The target is the DUF1797 domain-containing protein from Liquorilactobacillus.

Target sequence (residues cited without a prefix): MELNKFKDGRKKIMAASKLAAIISRLESMITAGDGESRRFEKNGQQVAMVNYDSESKTFKLNENKNQQVFEFDDVDLVAMEIYDLLAD

Starting antibody Fv (heavy chain H:, light chain L:, each numbered sequentially): VH: QVQLQQSGPRLVRPSQTLSLTCAISGDSVSTRGRVWSWIRQSPSRGLEWLGRTFYFPEWRNYYAVSVKSRITVNPDTSRNQFTLQLNSVTPEDTALYYCARGPDVRRPGRYFDYWGQGTLVTVSS VL: QSALTQPASVSGSPGQSITISCTGTSSEFGFKYGVSWYQQHPDKAPKVLLYDVSKRPSGVSSRFSGSKSGNTASLTISGLQAEDQADYHCSSYAGLSSYVFGGGTKLTVL

Folding the sequences together gives this model.
Amino acid sequence: MELNKFKDGRKKIMAASKLAAIISRLESMITAGDGESRRFEKNGQQVAMVNYDSESKTFKLNENKNQQVFEFDDVDLVAMEIYDLLAD
Amino acid sequence: QVQLQQSGPRLVRPSQTLSLTCAISGDSVSTRGRVWSWIRQSPSRGLEWLGRTFYFPEWRNYYAVSVKSRITVNPDTSRNQFTLQLNSVTPEDTALYYCARGPDVRRPGRYFDYWGQGTLVTVSS
Amino acid sequence: QSALTQPASVSGSPGQSITISCTGTSSEFGFKYGVSWYQQHPDKAPKVLLYDVSKRPSGVSSRFSGSKSGNTASLTISGLQAEDQADYHCSSYAGLSSYVFGGGTKLTVL
């Protein structure tokens, strides 16, 4: 079995686990319901802060670059936006 | 300059499927996060949003509860268009149908910035 | 399928200011910045005037302004002109499967 096939499989596993970790963290915010913000970092620097409002059932994402605040009612959309912000 | 050009039959019999096409120029149906919607207007119900499709992170569809069991909105990337199919129509589906673009599903300000010219569809025997 | 509540008609004279109200339920207004306003002239498609409650797209006159308090949004048109005679629709984004329009308001300029 070629070493290149193993490396390709690891890239897919790493990409899936990175997105899955973001989703898991966002879902824990829903379950916690504590209103506390969570920060996301790239290379040790905060790129975003996310909050979940349990009454409106929305995520609020504050992107640090432009201080823009976005509202999402779908965890997958928030996760993909965060994934894009963290991407090299 | 984005333009949406609609086409499709203007008369449909009850119980048949209403099918309309929206051809896009100046943009791509597959642009990530761009939202493509169908909206109809009638004297009795005013403007009514029916459904949307968008590519983010993959193709997704969301439909109004009132039509969810009968509606399909499909992108066609090879022809740069999207379609409406509304099954099992009744005379209550008679309306002026619009396709419309929303700039991005990821941002606040979910509105429709470009509209097709409208297609009046009559459902009658 | 409830529509957002708007007055059926309003009227004003050139140069005056008018305000159109738009009222919904708390769930219909669940997004803080979900409100948009559309202008529709006869036999034309709607055109967005305001989004995010009060923001104007490029090319829309500063005579159009918007606000929201509680479950009521407002469109104000100052310095009324003849070409402002049209139907006006409010709308609210209430989720990926929920976008609600108002019943519409016919503005007559006398």
């Amino acid at each position: 079995m070629e070493l290149n096939k193993f490396k390709d499989g690891r890239k897919k596993i790493m990409a899936a686990s990175k997105l899955a970790a973001i989703i898991s963290r966002l879902e824990s915010m829903i379950t916690a319901g504590d209103g506390e913000s969570r920060r996301f970092e790239k290379n040790g620097q905060q790129v975003a802060m996310v909050n979940y409002d349990s009454e409106s059932k929305t995520f609020k994402l504050n992107e640090n670059k432009n201080q823009q605040v976005f509202e999402f009612d779908d965890v997958d959309l928030v996760a993909m936006e965060i994934y894009d912000l963290l991407a090299d | 300059q984005v333009q949406l050009q609609q086409s499709g039959p203007r008369l449909v019999r009850p119980s048949q499927t209403l099918s309309l096409t929206c051809a896009i120029s100046g943009d791509s149906v597959s642009t990530r996060g761009r939202v493509w919607s169908w909206i109809r207007q009638s004297p009795s119900r005013g403007l009514e949003w029916l459904g949307r499709t968008f590519y983010f992170p993959e193709w997704r569809n969301y439909y109004a509860v009132s039509v969810k069991s009968r509606i399909t909105v499909n992108p066609d990337t090879s022809r740069n268009q999207f379609t409406l199919q509304l099954n099992s129509v009744t005379p209550e589906d008679t309306a002026l149908y619009y396709c419309a673009r929303g700039p991005d599903v990821r941002r606040p300000g979910r509105y429709f910035d470009y509209w097709g010219q409208g297609t009046l569809v009559t459902v009658s025997s | 399928q409830s529509a957002l509540t708007q007055p059926a008609s309003v009227s004003g004279s050139p140069g005056q200011s008018i305000t159109i109200s738009c009222t919904g339920t708390s769930s219909e207004f669940g997004f803080k910045y979900g409100v948009s306003w559309y202008q529709q002239h006869p036999d034309k498609a709607p055109k967005v005037l305001l989004y995010d409650v009060s923001k104007r797209p490029s090319g829309v006159s500063s005579r159009f302004s918007g606000s929201k308090s509680g479950n009521t949004a407002s469109l104000t048109i100052s310095g009324l002109q003849a070409e402002d005679q049209a139907d006006y629709h409010c709308s609210s984004y209430a989720g990926l499967s929920s976008y609600v329009f108002g019943g519409g308001t016919k503005l007559t300029v006398l």

Every structure and binding outcome here is a prediction drawn from a modeled interface, not a measurement.

L:L96, in CDR-L3, rests against target D74 and L77. What does L:L96R do?

Prediction: The design outperforms the start in silico and becomes the incumbent. L:R96 makes a backbone hydrogen bond with D73, the pose shifts, and L:K32 gains a salt bridge to E71. A positive side chain probably suits this acidic loop.

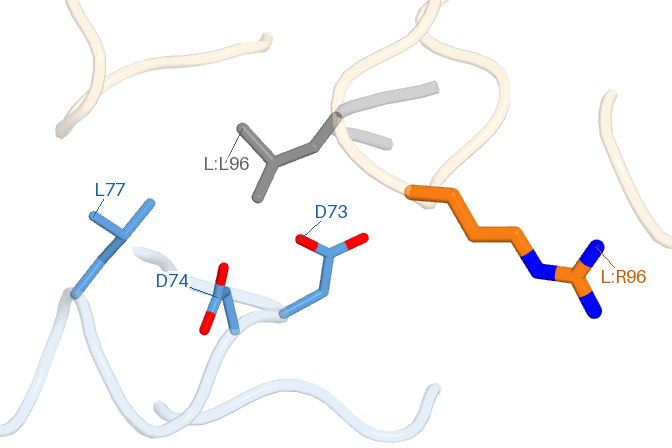
L:L96R beside D73, D74 and L77, with the old side chain gray, the new one orange and target residues blue. In every panel, a dashed line is a polar contact in that particular model; the description keeps to bonds found in a majority of the models.

H:R106, in CDR-H3, lies against F70 and F72 and hydrogen-bonds backbone to backbone with E71, while L:A94, in CDR-L3, has no stable contact. How does H:R106H/L:A94V fare?

Prediction: It underperforms the incumbent in silico. Histidine keeps those contacts and valine makes none. L:K32 trades E71 for E55, H:F56 leaves E81, and H:R107 leaves F70. These rearrangements may explain the loss.

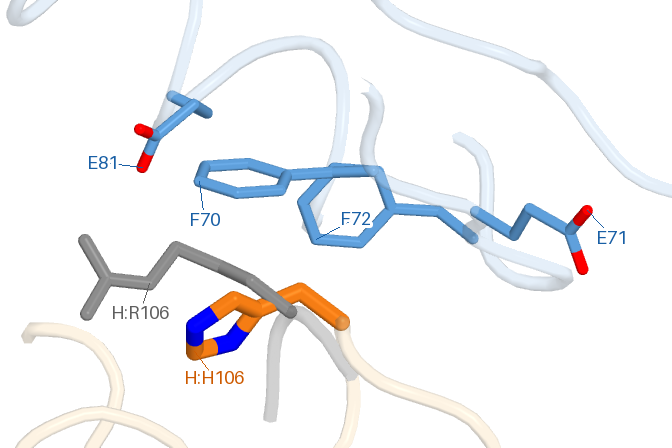
H:R106H with target F70, E71, F72 and E81.

H:P108, in CDR-H3, only grazes E71. What follows from H:P108D?

Prediction: The design underperforms by a wide margin in silico, with no reliable pose. Aspartate may repel E71, or the loop may need proline's rigidity.

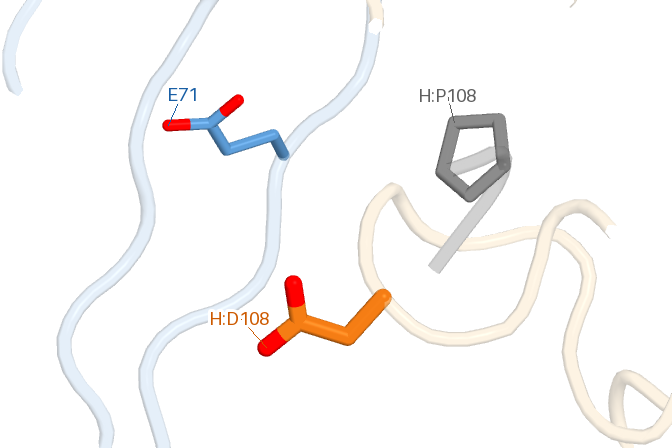
H:P108D overlaid on the incumbent's pose, near target E71.

What if H:R106H comes alone, replacing the arginine that meets F70, E71 and F72?

Prediction: In silico it greatly underperforms the incumbent, and no dependable pose emerges. Arginine's reach and charge probably matter. The loss is milder with L:A94V present, which the contacts do not explain.

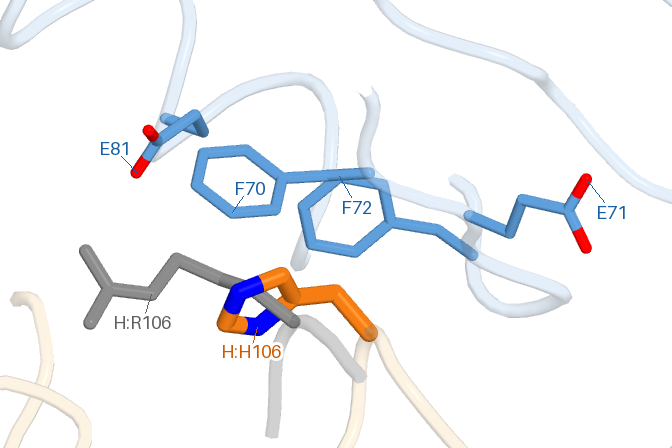
H:R106H overlaid on the incumbent's pose, with target F70, E71, F72 and E81.

How does H:R106N fare at the same site along F70, E71 and F72?

Prediction: It also underperforms heavily in silico, leaving the pose uncertain. Short, neutral asparagine likely cannot cover the two aromatic rings as arginine does.

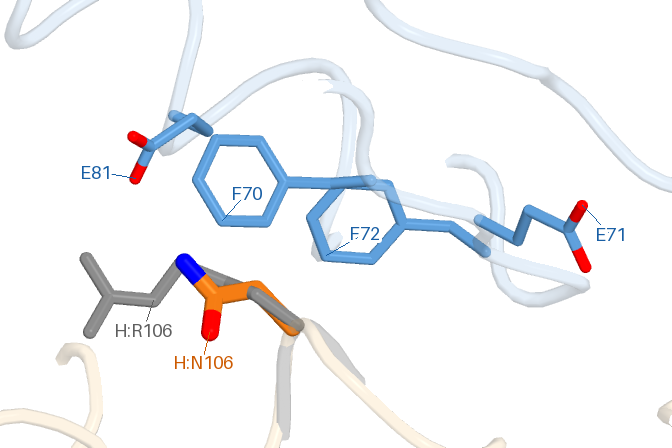
H:R106N beside target F70, E71, F72 and E81.

H:P57, in CDR-H2, touches M80, while L:E28, in CDR-L1, has no lasting contact. What does H:P57Y/L:E28D bring?

Prediction: The pair outperforms the incumbent in silico, and both changes carry forward. H:Y57 lies along M80, E81 and D84 in a target helix and hydrogen-bonds to both acids. H:R60 gains salt bridges to D74 and D76, and L:Y33 bonds to the S56 backbone, while L:F31 loses D73 and L:K32 loses E71. Tyrosine's ring and hydroxyl plausibly suit this partly greasy, partly acidic surface, but this design cannot separate the two changes.

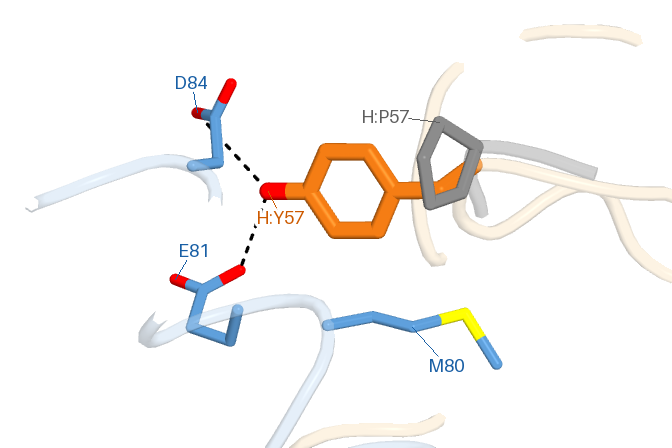
H:P57Y with target M80, E81 and D84.

H:F56, in CDR-H2, sits against F72, L77 and E81. What is the effect of H:F56M?

Prediction: The design underperforms sharply in silico. Methionine keeps only E81, and H:E58 loses M80. A flexible chain seems a poor substitute for a flat ring here.

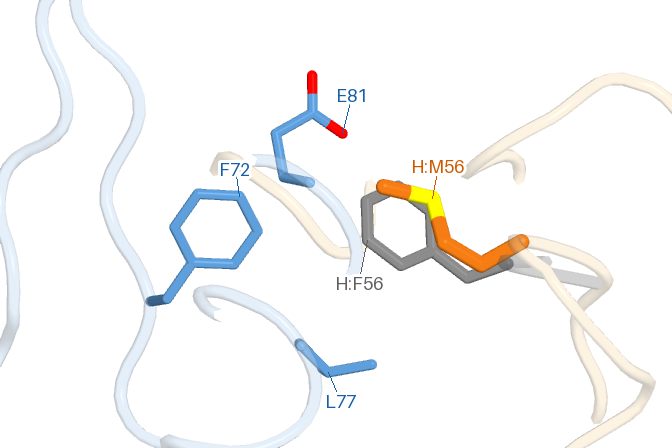
H:F56M among target F72, L77 and E81.

H:F54, in CDR-H2, contacts L77, and L:Y93, in CDR-L3, touches and hydrogen-bonds to D73. Where does H:F54L/L:Y93R stand?

Prediction: It substantially underperforms the incumbent in silico. L:R93 forms a salt bridge with D73, which L:R96 now touches, but H:L54 has no stable contact and H:Y62 loses its hydrogen bond to D74. The new charge pair apparently cannot offset the losses, though neither change is tested alone.

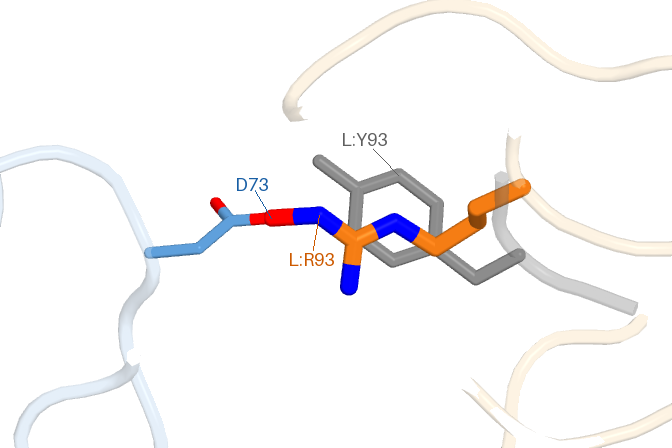
L:Y93R next to target D73.

L:G95, in CDR-L3, just brushes D73. What happens with L:G95N?

Prediction: This design outperforms the incumbent in silico and replaces it. Asparagine still only brushes D73, so its own contacts do not explain the gain. L:R96 forms a salt bridge with D74 and L:F31 settles against T58 and E71, while L:Y33 releases S56. The benefit may come from repositioned light-chain loops.

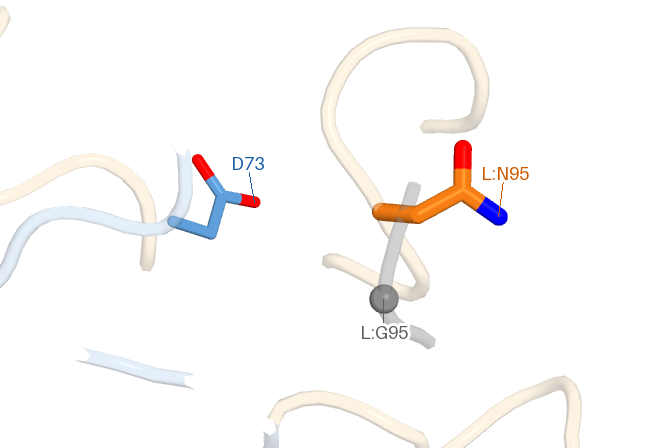
L:G95N near target D73.

H:F56 meets F72, L77 and E81, and H:R106 now has a salt bridge to E81 besides its contacts with F70, E71 and F72. How does H:F56W/H:R106L compare?

Prediction: It underperforms severely in silico and has no trustworthy pose. Tryptophan may be too bulky, and leucine cannot pair with E81, but their shares of the loss are unknown.

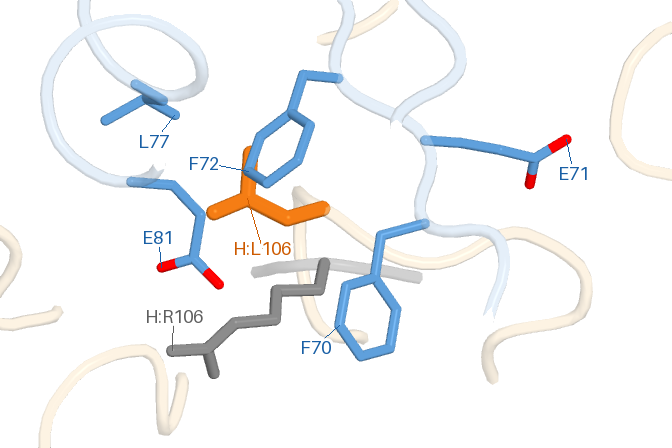
H:R106L overlaid on the incumbent's pose, with target F70, E71, F72, L77 and E81.

What does H:F56S do in place of the ring that meets F72, L77 and E81?

Prediction: In silico the design underperforms by a large margin, with its pose unresolved. Small, polar serine probably leaves the hydrophobic patch uncovered.

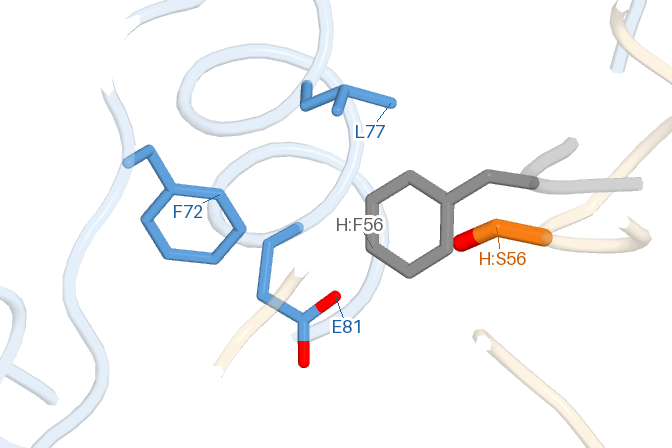
H:F56S with target F72, L77 and E81.

L:N95 skims D73, and L:R96 pairs with D74. What comes of exchanging them, as L:N95R/L:R96N?

Prediction: The swap greatly underperforms the incumbent in silico. L:R95 sits near the like charge of K57, L:N96 has no stable contact, and L:F31 loses T58 and E71. Gains elsewhere, including a hydrogen bond from L:S97 to D73, do not compensate. The exact placement of the charge appears to matter.

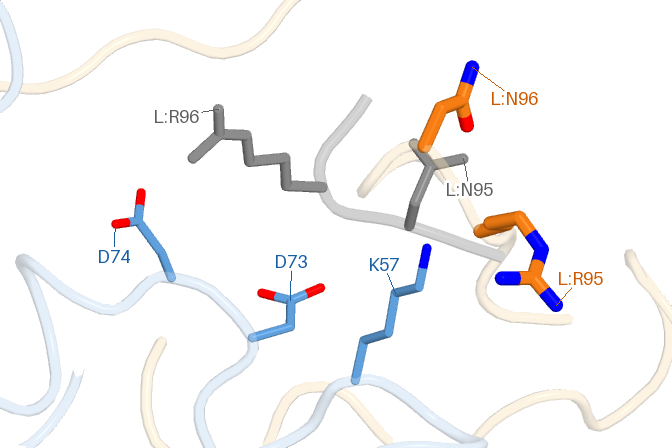
L:N95R/L:R96N with target K57, D73 and D74.

H:P108 now rests on E71, and L:G30, in CDR-L1, lightly touches S56. What is expected of H:P108H/L:G30H?

Prediction: It underperforms heavily in silico, and no reliable pose is found. Proline and glycine often set loop shape, so either change could distort its loop.

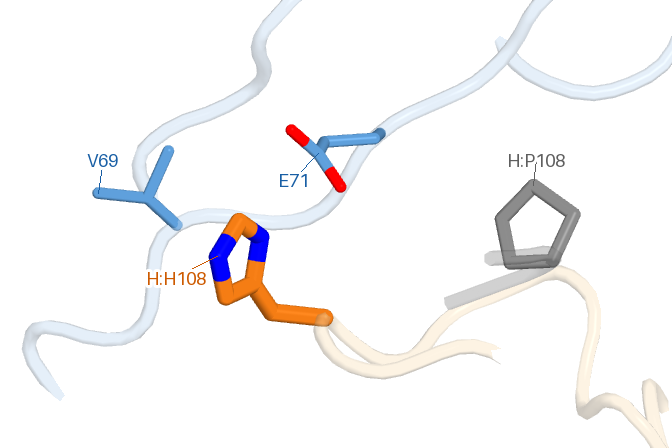
H:P108H overlaid on the incumbent's pose, near target V69 and E71.

H:Y57 covers M80 and hydrogen-bonds to E81 and D84. How does the reversion H:Y57P fare?

Prediction: It underperforms the incumbent in silico. Proline reaches only M80, H:E58 loses that residue, and H:R60 loses its salt bridges, although H:R32 gains one with E81. Since L:D28 stays in place, this isolates a predicted benefit of the tyrosine.

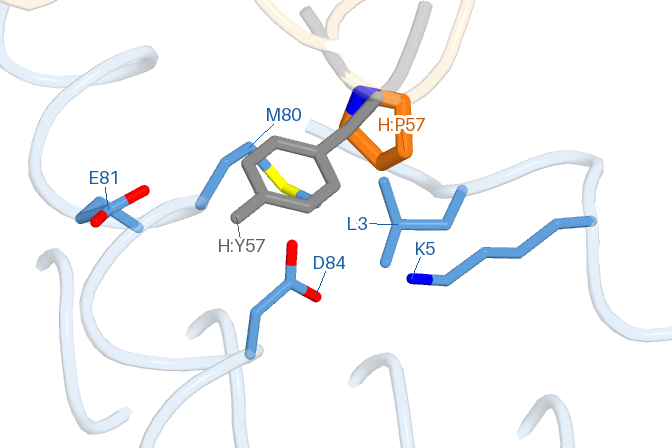
H:Y57P with target L3, K5, M80, E81 and D84.

H:E58, in CDR-H2, leans on M80, and L:F31, in CDR-L1, on T58 and E71. What does H:E58N/L:F31L yield?

Prediction: The pair underperforms by a wide margin in silico. H:N58 makes no lasting contact, and L:L31 merely grazes S56 and K57. H:R60 loses D74, and H:R107 loses a hydrogen bond to Q68. Reduced packing at either site could be responsible.

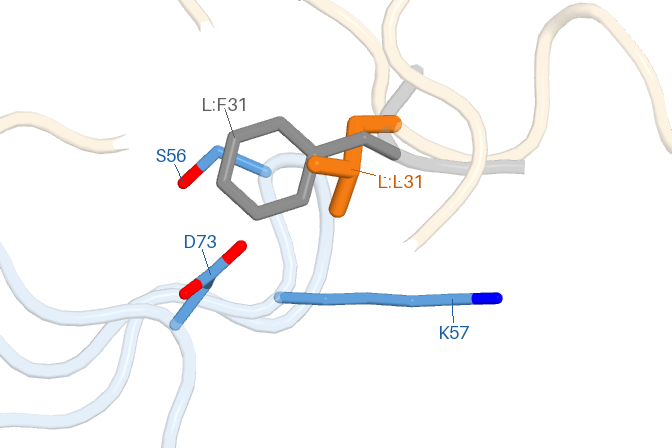
L:F31L with target S56, K57 and D73, the incumbent overlaid on the new pose.

With L:N95 now present and H:F56 still against F72, L77 and E81, how does H:F56M do?

Prediction: Once more it greatly underperforms in silico. This time methionine keeps only L77. H:V105 also reaches L77, but H:Y57 loses its bond to D84, H:E58 loses M80 and H:R107 loses Q68. In both backgrounds, methionine seems unable to span the patch that phenylalanine covers.

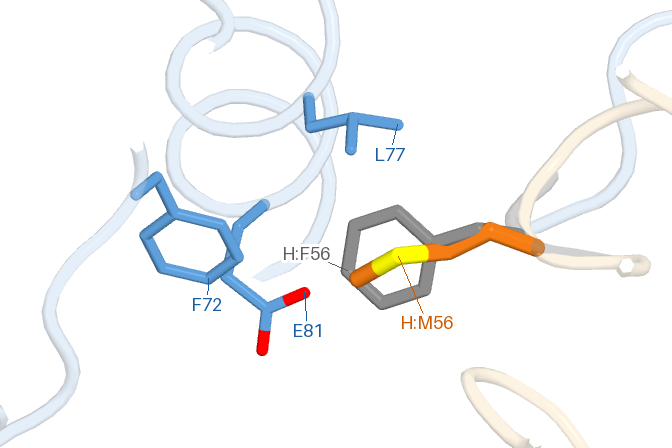
H:F56M beside target F72, L77 and E81.

L:Y93 lies against D73 and hydrogen-bonds to it. What results from L:Y93N?

Prediction: In silico it underperforms the incumbent. Asparagine has no stable contact, probably because it is too short to reach D73. H:R60 loses D76, H:R107 loses Q68, and L:Y33 replaces L:F31 on T58.

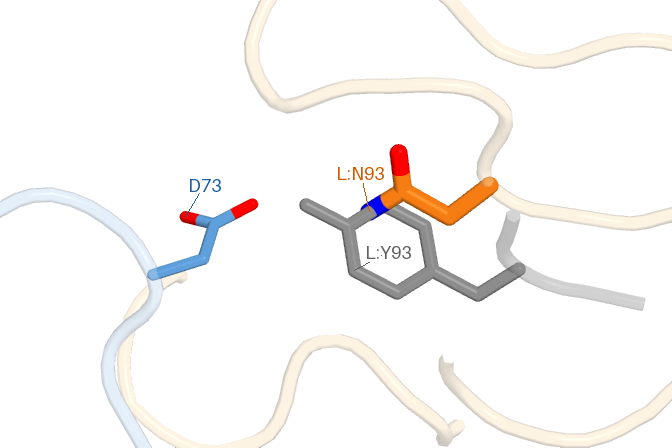
L:Y93N next to target D73.

The best design combines H:P57Y/L:E28D/L:G95N/L:R96 with the remaining starting residues, the arginine coming from L:L96R. It far outperforms the start in silico, and its interface is predicted with moderate confidence.

Final sequence: VH: QVQLQQSGPRLVRPSQTLSLTCAISGDSVSTRGRVWSWIRQSPSRGLEWLGRTFYFYEWRNYYAVSVKSRITVNPDTSRNQFTLQLNSVTPEDTALYYCARGPDVRRPGRYFDYWGQGTLVTVSS VL: QSALTQPASVSGSPGQSITISCTGTSSDFGFKYGVSWYQQHPDKAPKVLLYDVSKRPSGVSSRFSGSKSGNTASLTISGLQAEDQADYHCSSYANRSSYVFGGGTKLTVL

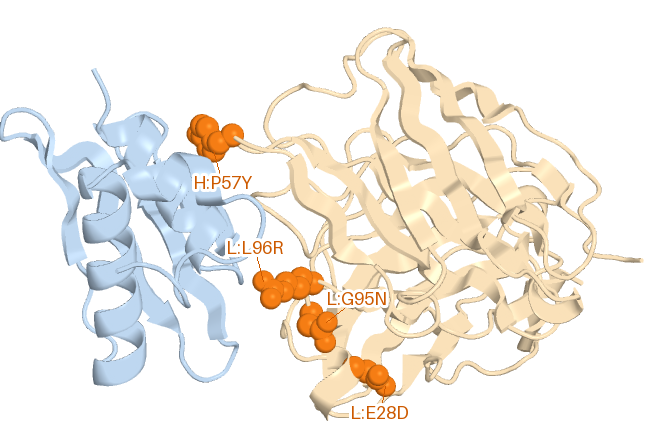
The final complex, with the target pale blue, the binder pale orange and the side chains that differ from the start as orange spheres.

The predictions favor a binder that covers this target's hydrophobic residues with aromatic rings and meets its acids with long hydrogen-bond donors. In CDR-H2, that means phenylalanine at H:56 over F72 and L77, supported by H:F54, and tyrosine at H:57 along M80, E81 and D84. In CDR-H3, they favor arginine at H:106, lying across F70 and F72 and pairing with E81, and proline at H:108. The acidic stretch of D73, D74 and D76 is met by L:Y93, L:R96, H:R60 and H:Y62, with L:N95 apparently helping indirectly and L:F31 covering T58 and E71.

The predictions disfavor flexible or small replacements at H:56, shorter side chains at H:106 or L:93, an acid at H:108 beside E71, and moving the positive charge from L:96 toward target K57.